# Fitting a minibinder to a cyanobacterial helix-turn-helix protein

The surface this binder covers is made of short helices and adjoining loops, with leucines, alanines and aromatic rings bordered by acidic side chains. It belongs to an HTH cro/C1-type domain-containing protein from Cyanophyceae.

Target sequence: MILFKYPLSGIDLLRALMDELSLKQKDLVPIFKTESIVSAILNGQRKFTVEHIEKLADFFHISPAAFFS

The binder is a helical miniprotein of 82 residues that starts as: SPINQAKALIEMLEYRQEKSPDPRAVYRIAKWLYNSLEEMEKNGIDVKEVKKLKKQVKKLMKKLKKDIKKLEKKEKKKKKKQ

Folding the sequences together gives this model.
């Protein structure tokens, strides 16, 4: 059986979009409430909620489907 | 599904190809998607649809290379004026 990571995790996509727009963690506070929560999500210590994904999708002007495999 | 995610990413890349201030960053995302589609094709996953999506991504990558060239010219002119 071949395990296939496809195509990007939601965290990897978030990091790539932050890089594109030169965003810092503080810029995501309106979505995630605190920099501590932003850090925990980016480090994989907390998972995205559906609410997070909806707010990210709106913020970046992309479909929520981009964050799910 | 991986195919639905890939379609959403292509729509995002089309939008960002037109709008993004950083076509290099958008190109990196497009390259990741292209490589993932290649892996799907190699493993026999949805091969007909994957081939269609690869063509779309490759077309976007060509447009992004042109955008990167334009950005490089702008950066060169900015340095000359300093």
């Amino acid at each position: 059986m071949i395990l296939f990571k496809y195509p990007l995790s939601g965290i990897d996509l978030l990091r790539a979009l932050m890089d594109e727009l030169s965003l810092k963690q503080k810029d995501l506070v309106p979505i995630f409430k605190t920099e501590s929560i932003v850090s925990a999500i980016l480090n994989g210590q907390r998972k995205f909620t559906v609410e997070h994904i909806e707010k990210l999708a709106d913020f970046f002007h992309i479909s929520p489907a981009a964050f799910f495999s | 599904s991986p195919i639905n995610q890939a379609k959403a990413l292509i729509e995002m890349l089309e939008y960002r190809q037109e709008k993004s201030p950083d076509p290099r960053a958008v190109y990196r995302i497009a390259k990741w998607l292209y490589n993932s589609l290649e892996e799907m094709e190699k493993n026999g996953i949805d091969v007909k649809e994957v081939k269609k999506l690869k063509k779309q991504v490759k077309k976007l990558m060509k447009k992004l290379k042109k955008d990167i060239k334009k950005l490089e010219k702008k950066e060169k002119k900015k340095k000359k004026k300093q």

All structures and binding outcomes here are computed predictions, with no experiment behind them. Each trial mutates the running best, initially the starting design, and mutations always refer to the binder.

## The target's loops and the helix beside them

Binder Gln5, in the first helix, hydrogen-bonds to the backbone of target Leu8 and Ala66 and lies against Pro7, Ala66, Phe68 and Ser69. Would the binder be predicted to bind better or worse after p.Gln5Arg?

Worse, apparently, so the starting design stays. The variant has no reliable placement on the target. Perhaps the longer arginine cannot reproduce glutamine's hydrogen bonds with the rest of the binder unchanged.

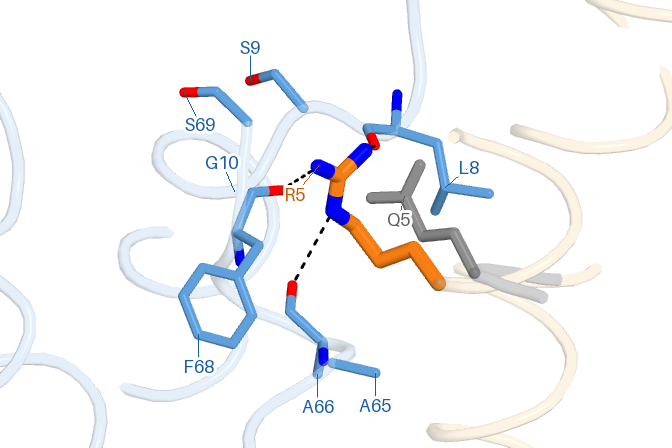
The p.Gln5Arg site, with the old side chain gray, the new one orange, and target residues including Leu8, Ala66 and Phe68 blue. In every panel, a dashed line is a polar contact in that particular model; only those that persist from model to model count as bonds in the text.

Binder Ala8 rests on target Ala65 and Ala66, binder Glu39 touches target Phe4, and binder Leu37 has no steady partner on the target. Is a variant with p.Ala8Val, p.Leu37Phe and p.Glu39Gln expected to bind worse?

Yes, far worse. Its position is too uncertain to read contacts from. Valine may crowd a close fit, or phenylalanine may disturb the binder's own packing, but the trial cannot separate the three mutations.

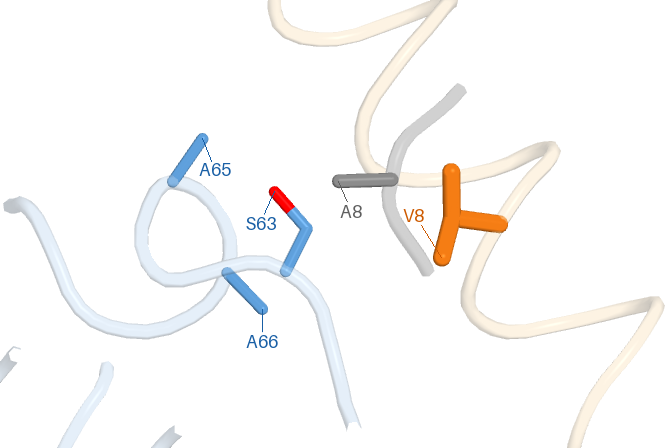
The p.Ala8Val site beside target Ser63, Ala65 and Ala66.

In the binder's second helix, Ser36 touches target Pro7 and hydrogen-bonds to its backbone, while Glu39 meets target Phe4. Are p.Ser36Arg and p.Glu39Leu bad news for predicted binding?

Yes, very bad news, and no convincing complex emerges. Arginine may be too large for the space serine occupies against the loop, though the leucine could also contribute.

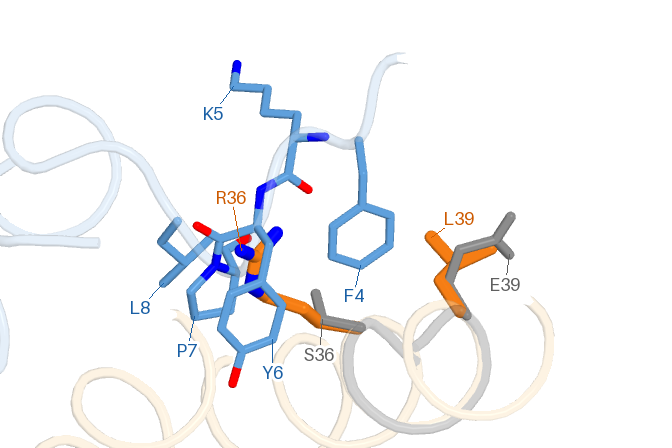
The p.Ser36Arg and p.Glu39Leu variant laid onto the earlier pose, with target residues Phe4 through Leu8.

Binder Ile29 touches Ala16 on a target helix, and binder Gln5 still holds the backbone of target Leu8 and Ala66. Which direction does predicted binding move with p.Gln5Arg and p.Ile29Leu together?

Upward, and both mutations enter the running best. The binder shifts. Its Arg5 hydrogen-bonds to the backbone of target Leu8, Ala66 and Phe68, and also lies along Ser9, Gly10 and Leu13. Its Leu29 meets target Leu17 and Glu20, and its Arg28 gains a salt bridge to that glutamate, while a few first-helix contacts are lost.

Since p.Gln5Arg alone does worse, Leu29 makes the difference in this pairing. Leucine branches farther from the backbone than isoleucine, which may allow a seating where arginine can reach several backbone carbonyls.

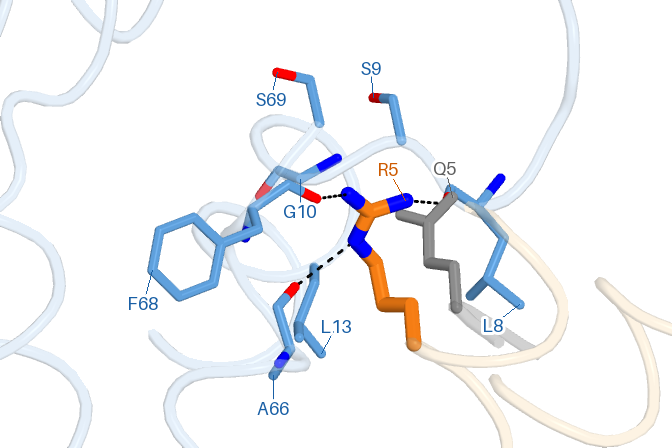
The p.Gln5Arg site among target Leu8, Gly10, Leu13, Ala66 and Phe68.

Binder Asn43, late in the second helix, makes no steady contact with the target. In the computational model, does p.Asn43Thr tighten or loosen the complex?

It tightens the modelled complex, and the mutation is carried forward. Thr43 lies against target Phe4 and Tyr6. Binder Ser36 and Met40 pick up contacts with target Leu8 and Tyr6 respectively, while binder Tyr15 leaves target His61. Threonine's methyl group probably suits these aromatic rings better than a polar amide does.

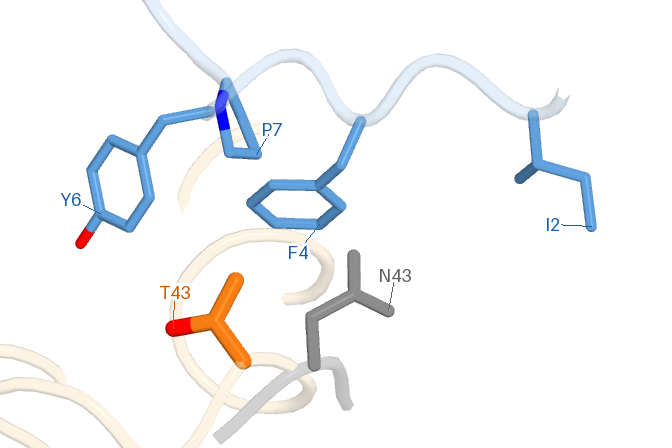
The p.Asn43Thr site near target Ile2, Phe4, Tyr6 and Pro7.

## The hydrophobic centre

Binder Ala8 now touches target Ile62 and Ala66, binder Leu9 meets target Leu13 and Ile62, and binder Trp32 spans target Leu8, Asp12, Leu13 and Ala16. Would predicted binding be better or worse after p.Ala8Arg, p.Leu9Ala and p.Trp32Val?

Much worse, it appears, with no dependable bound arrangement. Shrinking two hydrophobic side chains probably hollows out the interface, while arginine brings charge to a nonpolar spot. Any of these could be responsible.

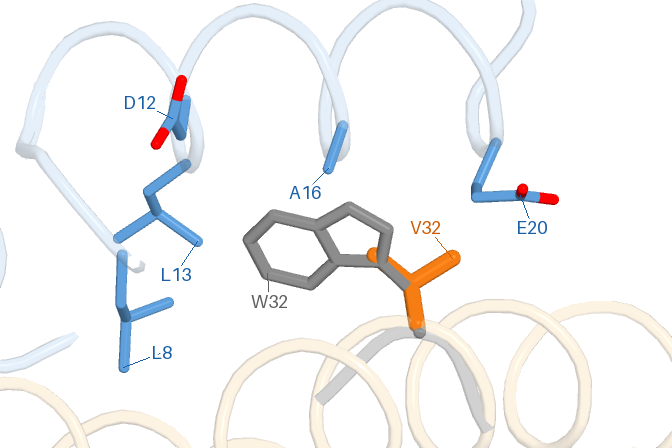
The p.Trp32Val site laid onto the earlier pose, with target Leu8, Asp12, Leu13 and Ala16.

Binder Leu29 contacts target Ala16, Leu17 and Glu20, next to the patch under Trp32, and the binder's loop residue Ile45 touches target Tyr6. Is a variant with p.Leu29Ile, p.Trp32Lys and p.Ile45Glu going to bind worse in the model?

Yes, far worse, and its contacts cannot be assigned with confidence. Two hydrophobic side chains become charged, and the Arg5 and Ile29 pairing of the first trial returns, so there are several plausible causes.

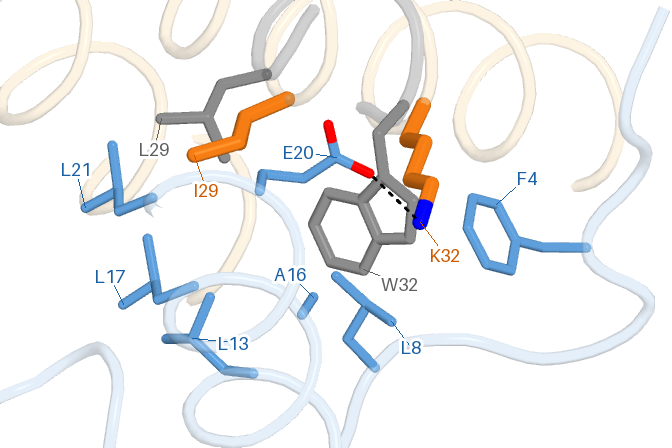
The p.Trp32Lys and p.Leu29Ile sites facing target Leu8, Leu13, Ala16, Leu17 and Glu20.

Binder Arg5 bridges the backbone of target Leu8, Ala66 and Phe68, while binder Leu29 leans on target Ala16, Leu17 and Glu20. Are p.Arg5Trp and p.Leu29Ile bad news for computed binding?

Yes, the loss is large. The model finds no trustworthy fit. Tryptophan's rigid ring has a single hydrogen-bond donor and probably cannot replace arginine's network, although the isoleucine may share the blame.

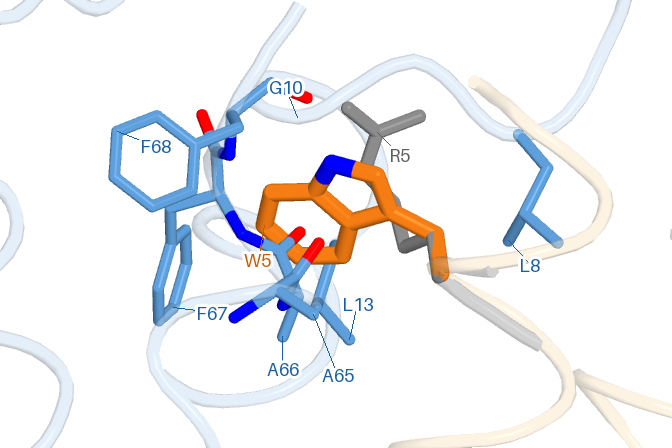
The p.Arg5Trp site laid onto the earlier pose, with target Leu8, Leu13, Ala66 and Phe68.

Binder Trp32 and Ser36 both touch target Leu8, and binder Thr43 meets target Phe4 and Tyr6. Which way does predicted binding move with p.Trp32Lys, p.Ser36Arg and p.Thr43Asn?

Steeply downward, leaving the binder's placement unresolved. The trial undoes the helpful threonine and puts two positive charges near a leucine, where burying them would probably be costly.

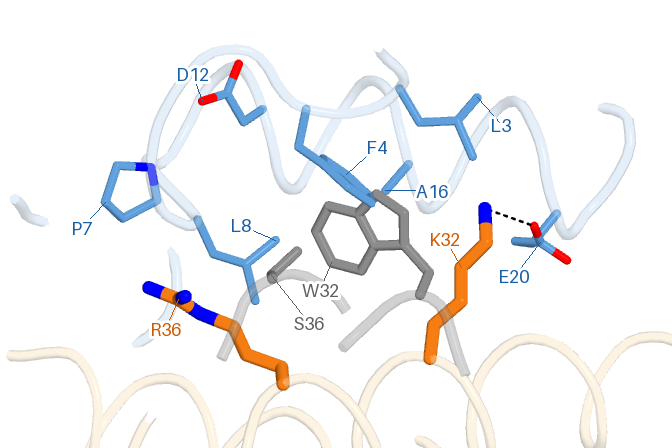
The p.Trp32Lys and p.Ser36Arg sites with target Pro7, Leu8, Asp12 and Ala16.

Binder Ser1 shares a backbone-to-backbone hydrogen bond with target Ser69. Binder Trp32 covers the patch around target Leu13, and binder Thr43 touches target Phe4 and Tyr6. Do p.Ser1His, p.Trp32Lys and p.Thr43Lys tighten or loosen the modelled complex?

They loosen it greatly, and no clear binding geometry remains. Lysine might seem a match for nearby target Asp12, but it lacks tryptophan's broad nonpolar face. Every variant without Trp32 fares badly, which suggests that the ring matters, though it is never replaced alone.

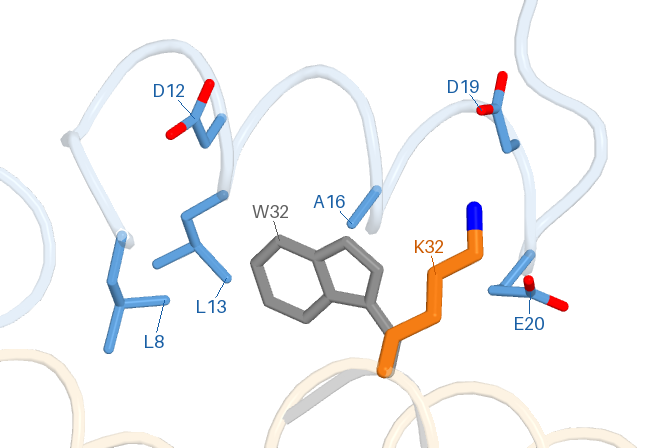
The p.Trp32Lys site laid onto the earlier pose, with target Leu8, Asp12, Leu13 and Ala16.

## Around target Leu8

Binder Arg28 forms a salt bridge with target Glu20, and binder Ser36 sits against target Leu8. Would the binder be expected to bind better or worse after p.Arg28Leu and p.Ser36Ala?

Far worse, apparently, with no reliable structure to inspect. Leucine offers the glutamate no polar partner, and alanine removes serine's hydroxyl. Either loss could matter, and crowding at position 36 cannot explain this result.

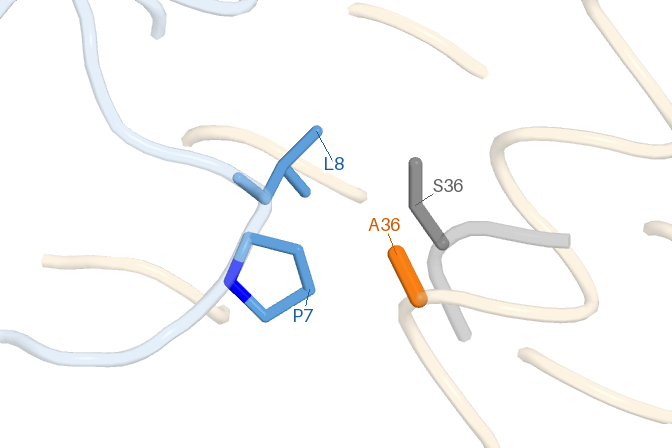
The p.Ser36Ala site beside target Pro7 and Leu8.

Binder Leu33 joins Ser36 against target Leu8, while binder Arg28 still pairs with target Glu20. Is a variant with p.Arg28Thr, p.Leu33Met and p.Ser36Tyr predicted to bind worse?

Yes, by a wide margin, and its docking is uncertain. Tyrosine may be too bulky beside the loop, and threonine too short to reach the glutamate. The methionine's part is unknown.

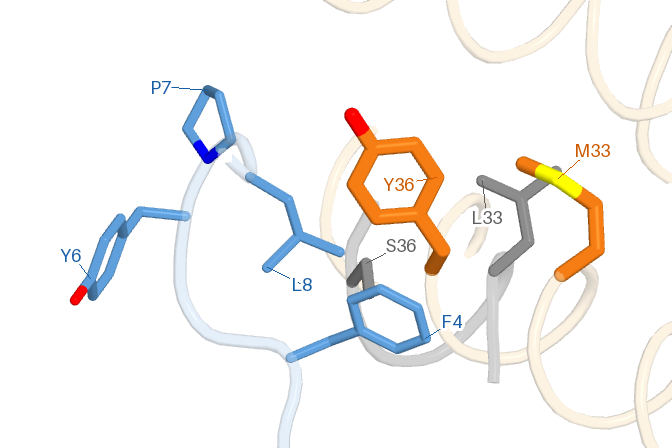
The p.Ser36Tyr and p.Leu33Met sites with target Phe4, Tyr6, Pro7 and Leu8.

Binder Ala6, in the first helix, only grazes target Leu8. Is p.Ala6Arg bad news for predicted binding?

Yes, very bad news. This mutation alone leaves the model without a credible complex. Alanine's faint contact probably conceals a tight space that cannot take a long, charged side chain.

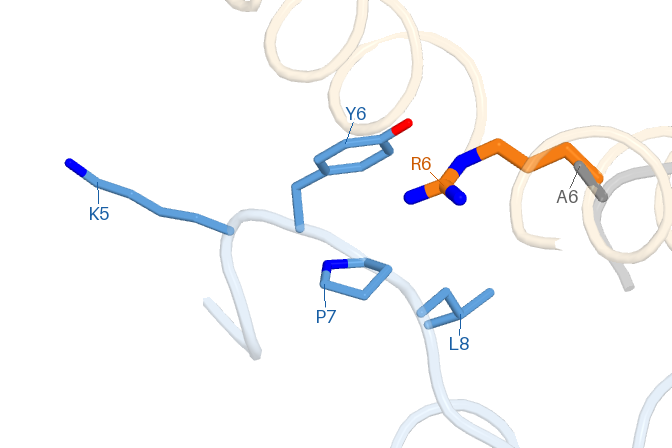
The p.Ala6Arg site next to target Lys5, Tyr6, Pro7 and Leu8.

Binder Arg5 donates hydrogen bonds to the backbone of target Leu8, Ala66 and Phe68, whereas Val57, in the binder's third helix, has no steady target contact. Which direction does computed binding move with p.Arg5Ile and p.Val57Ala?

Sharply downward, and no new contacts can be trusted. Isoleucine's side chain cannot form hydrogen bonds, which is a likely cause, although the smaller residue at 57 might also weaken the binder's fold.

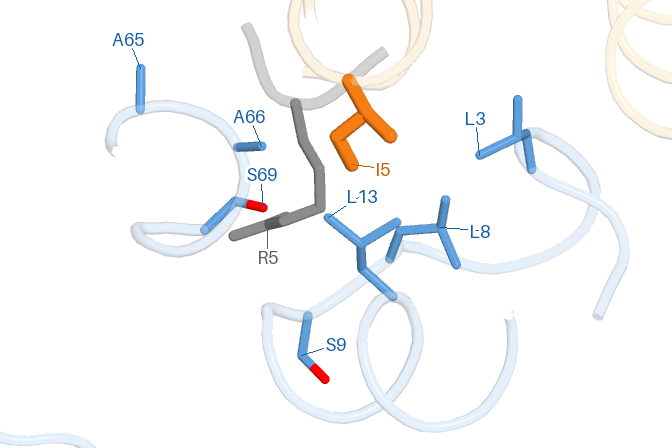
The p.Arg5Ile site among target Leu8, Ser9, Leu13, Ala66 and Ser69.

## The acidic edge at target Glu20

Binder Arg28 pairs with target Glu20, binder Glu39 now rests on target Pro7, and binder Glu14 has no lasting target contact. In the model, do p.Glu14Lys, p.Arg28Asn and p.Glu39Met tighten or loosen the complex?

They tighten it, and all three join the running best. Asn28 hydrogen-bonds to target Glu20, Met39 lies on target Pro7, and Lys14 has no steady contact either. Binder Tyr15 regains target His61. Methionine plausibly suits proline's nonpolar ring better than glutamate does, but no mutation is isolated. The salt bridge is evidently dispensable in this combination.

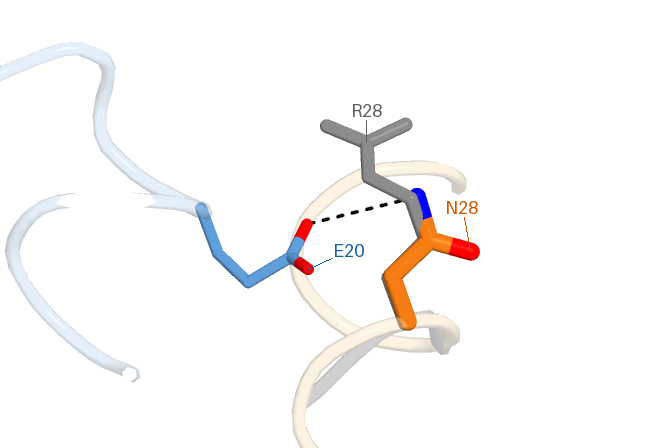
The p.Arg28Asn site with target Glu20.

Binder Asn28 touches and hydrogen-bonds to target Glu20, while Leu64 and Lys79, in the binder's third helix, make no steady target contact. Would predicted binding be better or worse after p.Asn28Arg, p.Leu64Ala and p.Lys79Gly?

Better, and all three are kept. Arg28 restores the salt bridge to target Glu20 and hydrogen-bonds to its backbone, while Ala64 and Gly79 remain off the interface. Binder Arg16 gains target Leu21 but loses its hydrogen bond to the backbone of target Phe60, and binder Thr43 leaves target Phe4. Arginine's fuller grip may help, but these mixed changes do not settle the cause.

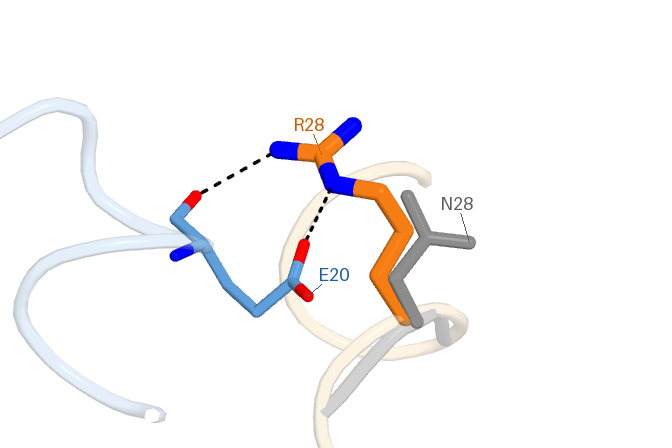
The p.Asn28Arg site with target Glu20.

## The whole interface

That variant is the overall best, with far better predicted binding than the start. It carries p.Gln5Arg, p.Glu14Lys, p.Ile29Leu, p.Glu39Met, p.Asn43Thr, p.Leu64Ala and p.Lys79Gly.

Final sequence: SPINRAKALIEMLKYRQEKSPDPRAVYRLAKWLYNSLEMMEKTGIDVKEVKKLKKQVKKLMKKAKKDIKKLEKKEKKKGKKQ

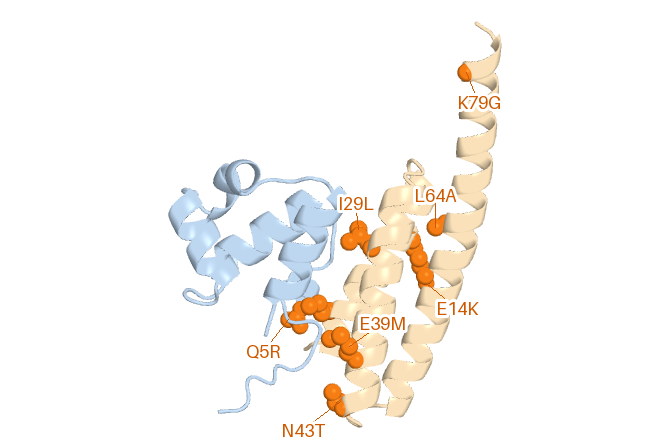
The final complex, with the target pale blue, the binder pale orange and side chains that differ from the start as orange spheres.

The predictions favor a binder that reaches the backbone of target Leu8, Ala66 and Phe68 with arginine at position 5, accompanied by leucine at 29. They favor hydrophobic cover from binder Leu9, Met12, Trp32 and Leu33 over target Leu8, Leu13, Ala16 and Ile62. At one edge, target Tyr6 and Pro7 suit the uncharged surfaces of binder Met39, Met40, Thr43 and Ile45. At the other, target Glu20 suits a hydrogen-bond donor that can reach it from position 28, such as arginine or asparagine.

The predictions disfavor arginine in place of binder Ala6. With less certainty, because the mutations come in groups, they also disfavor hydrophobic replacements for binder Arg5, larger residues at position 8, the loss of Trp32, and any of the substitutes tried for Ser36.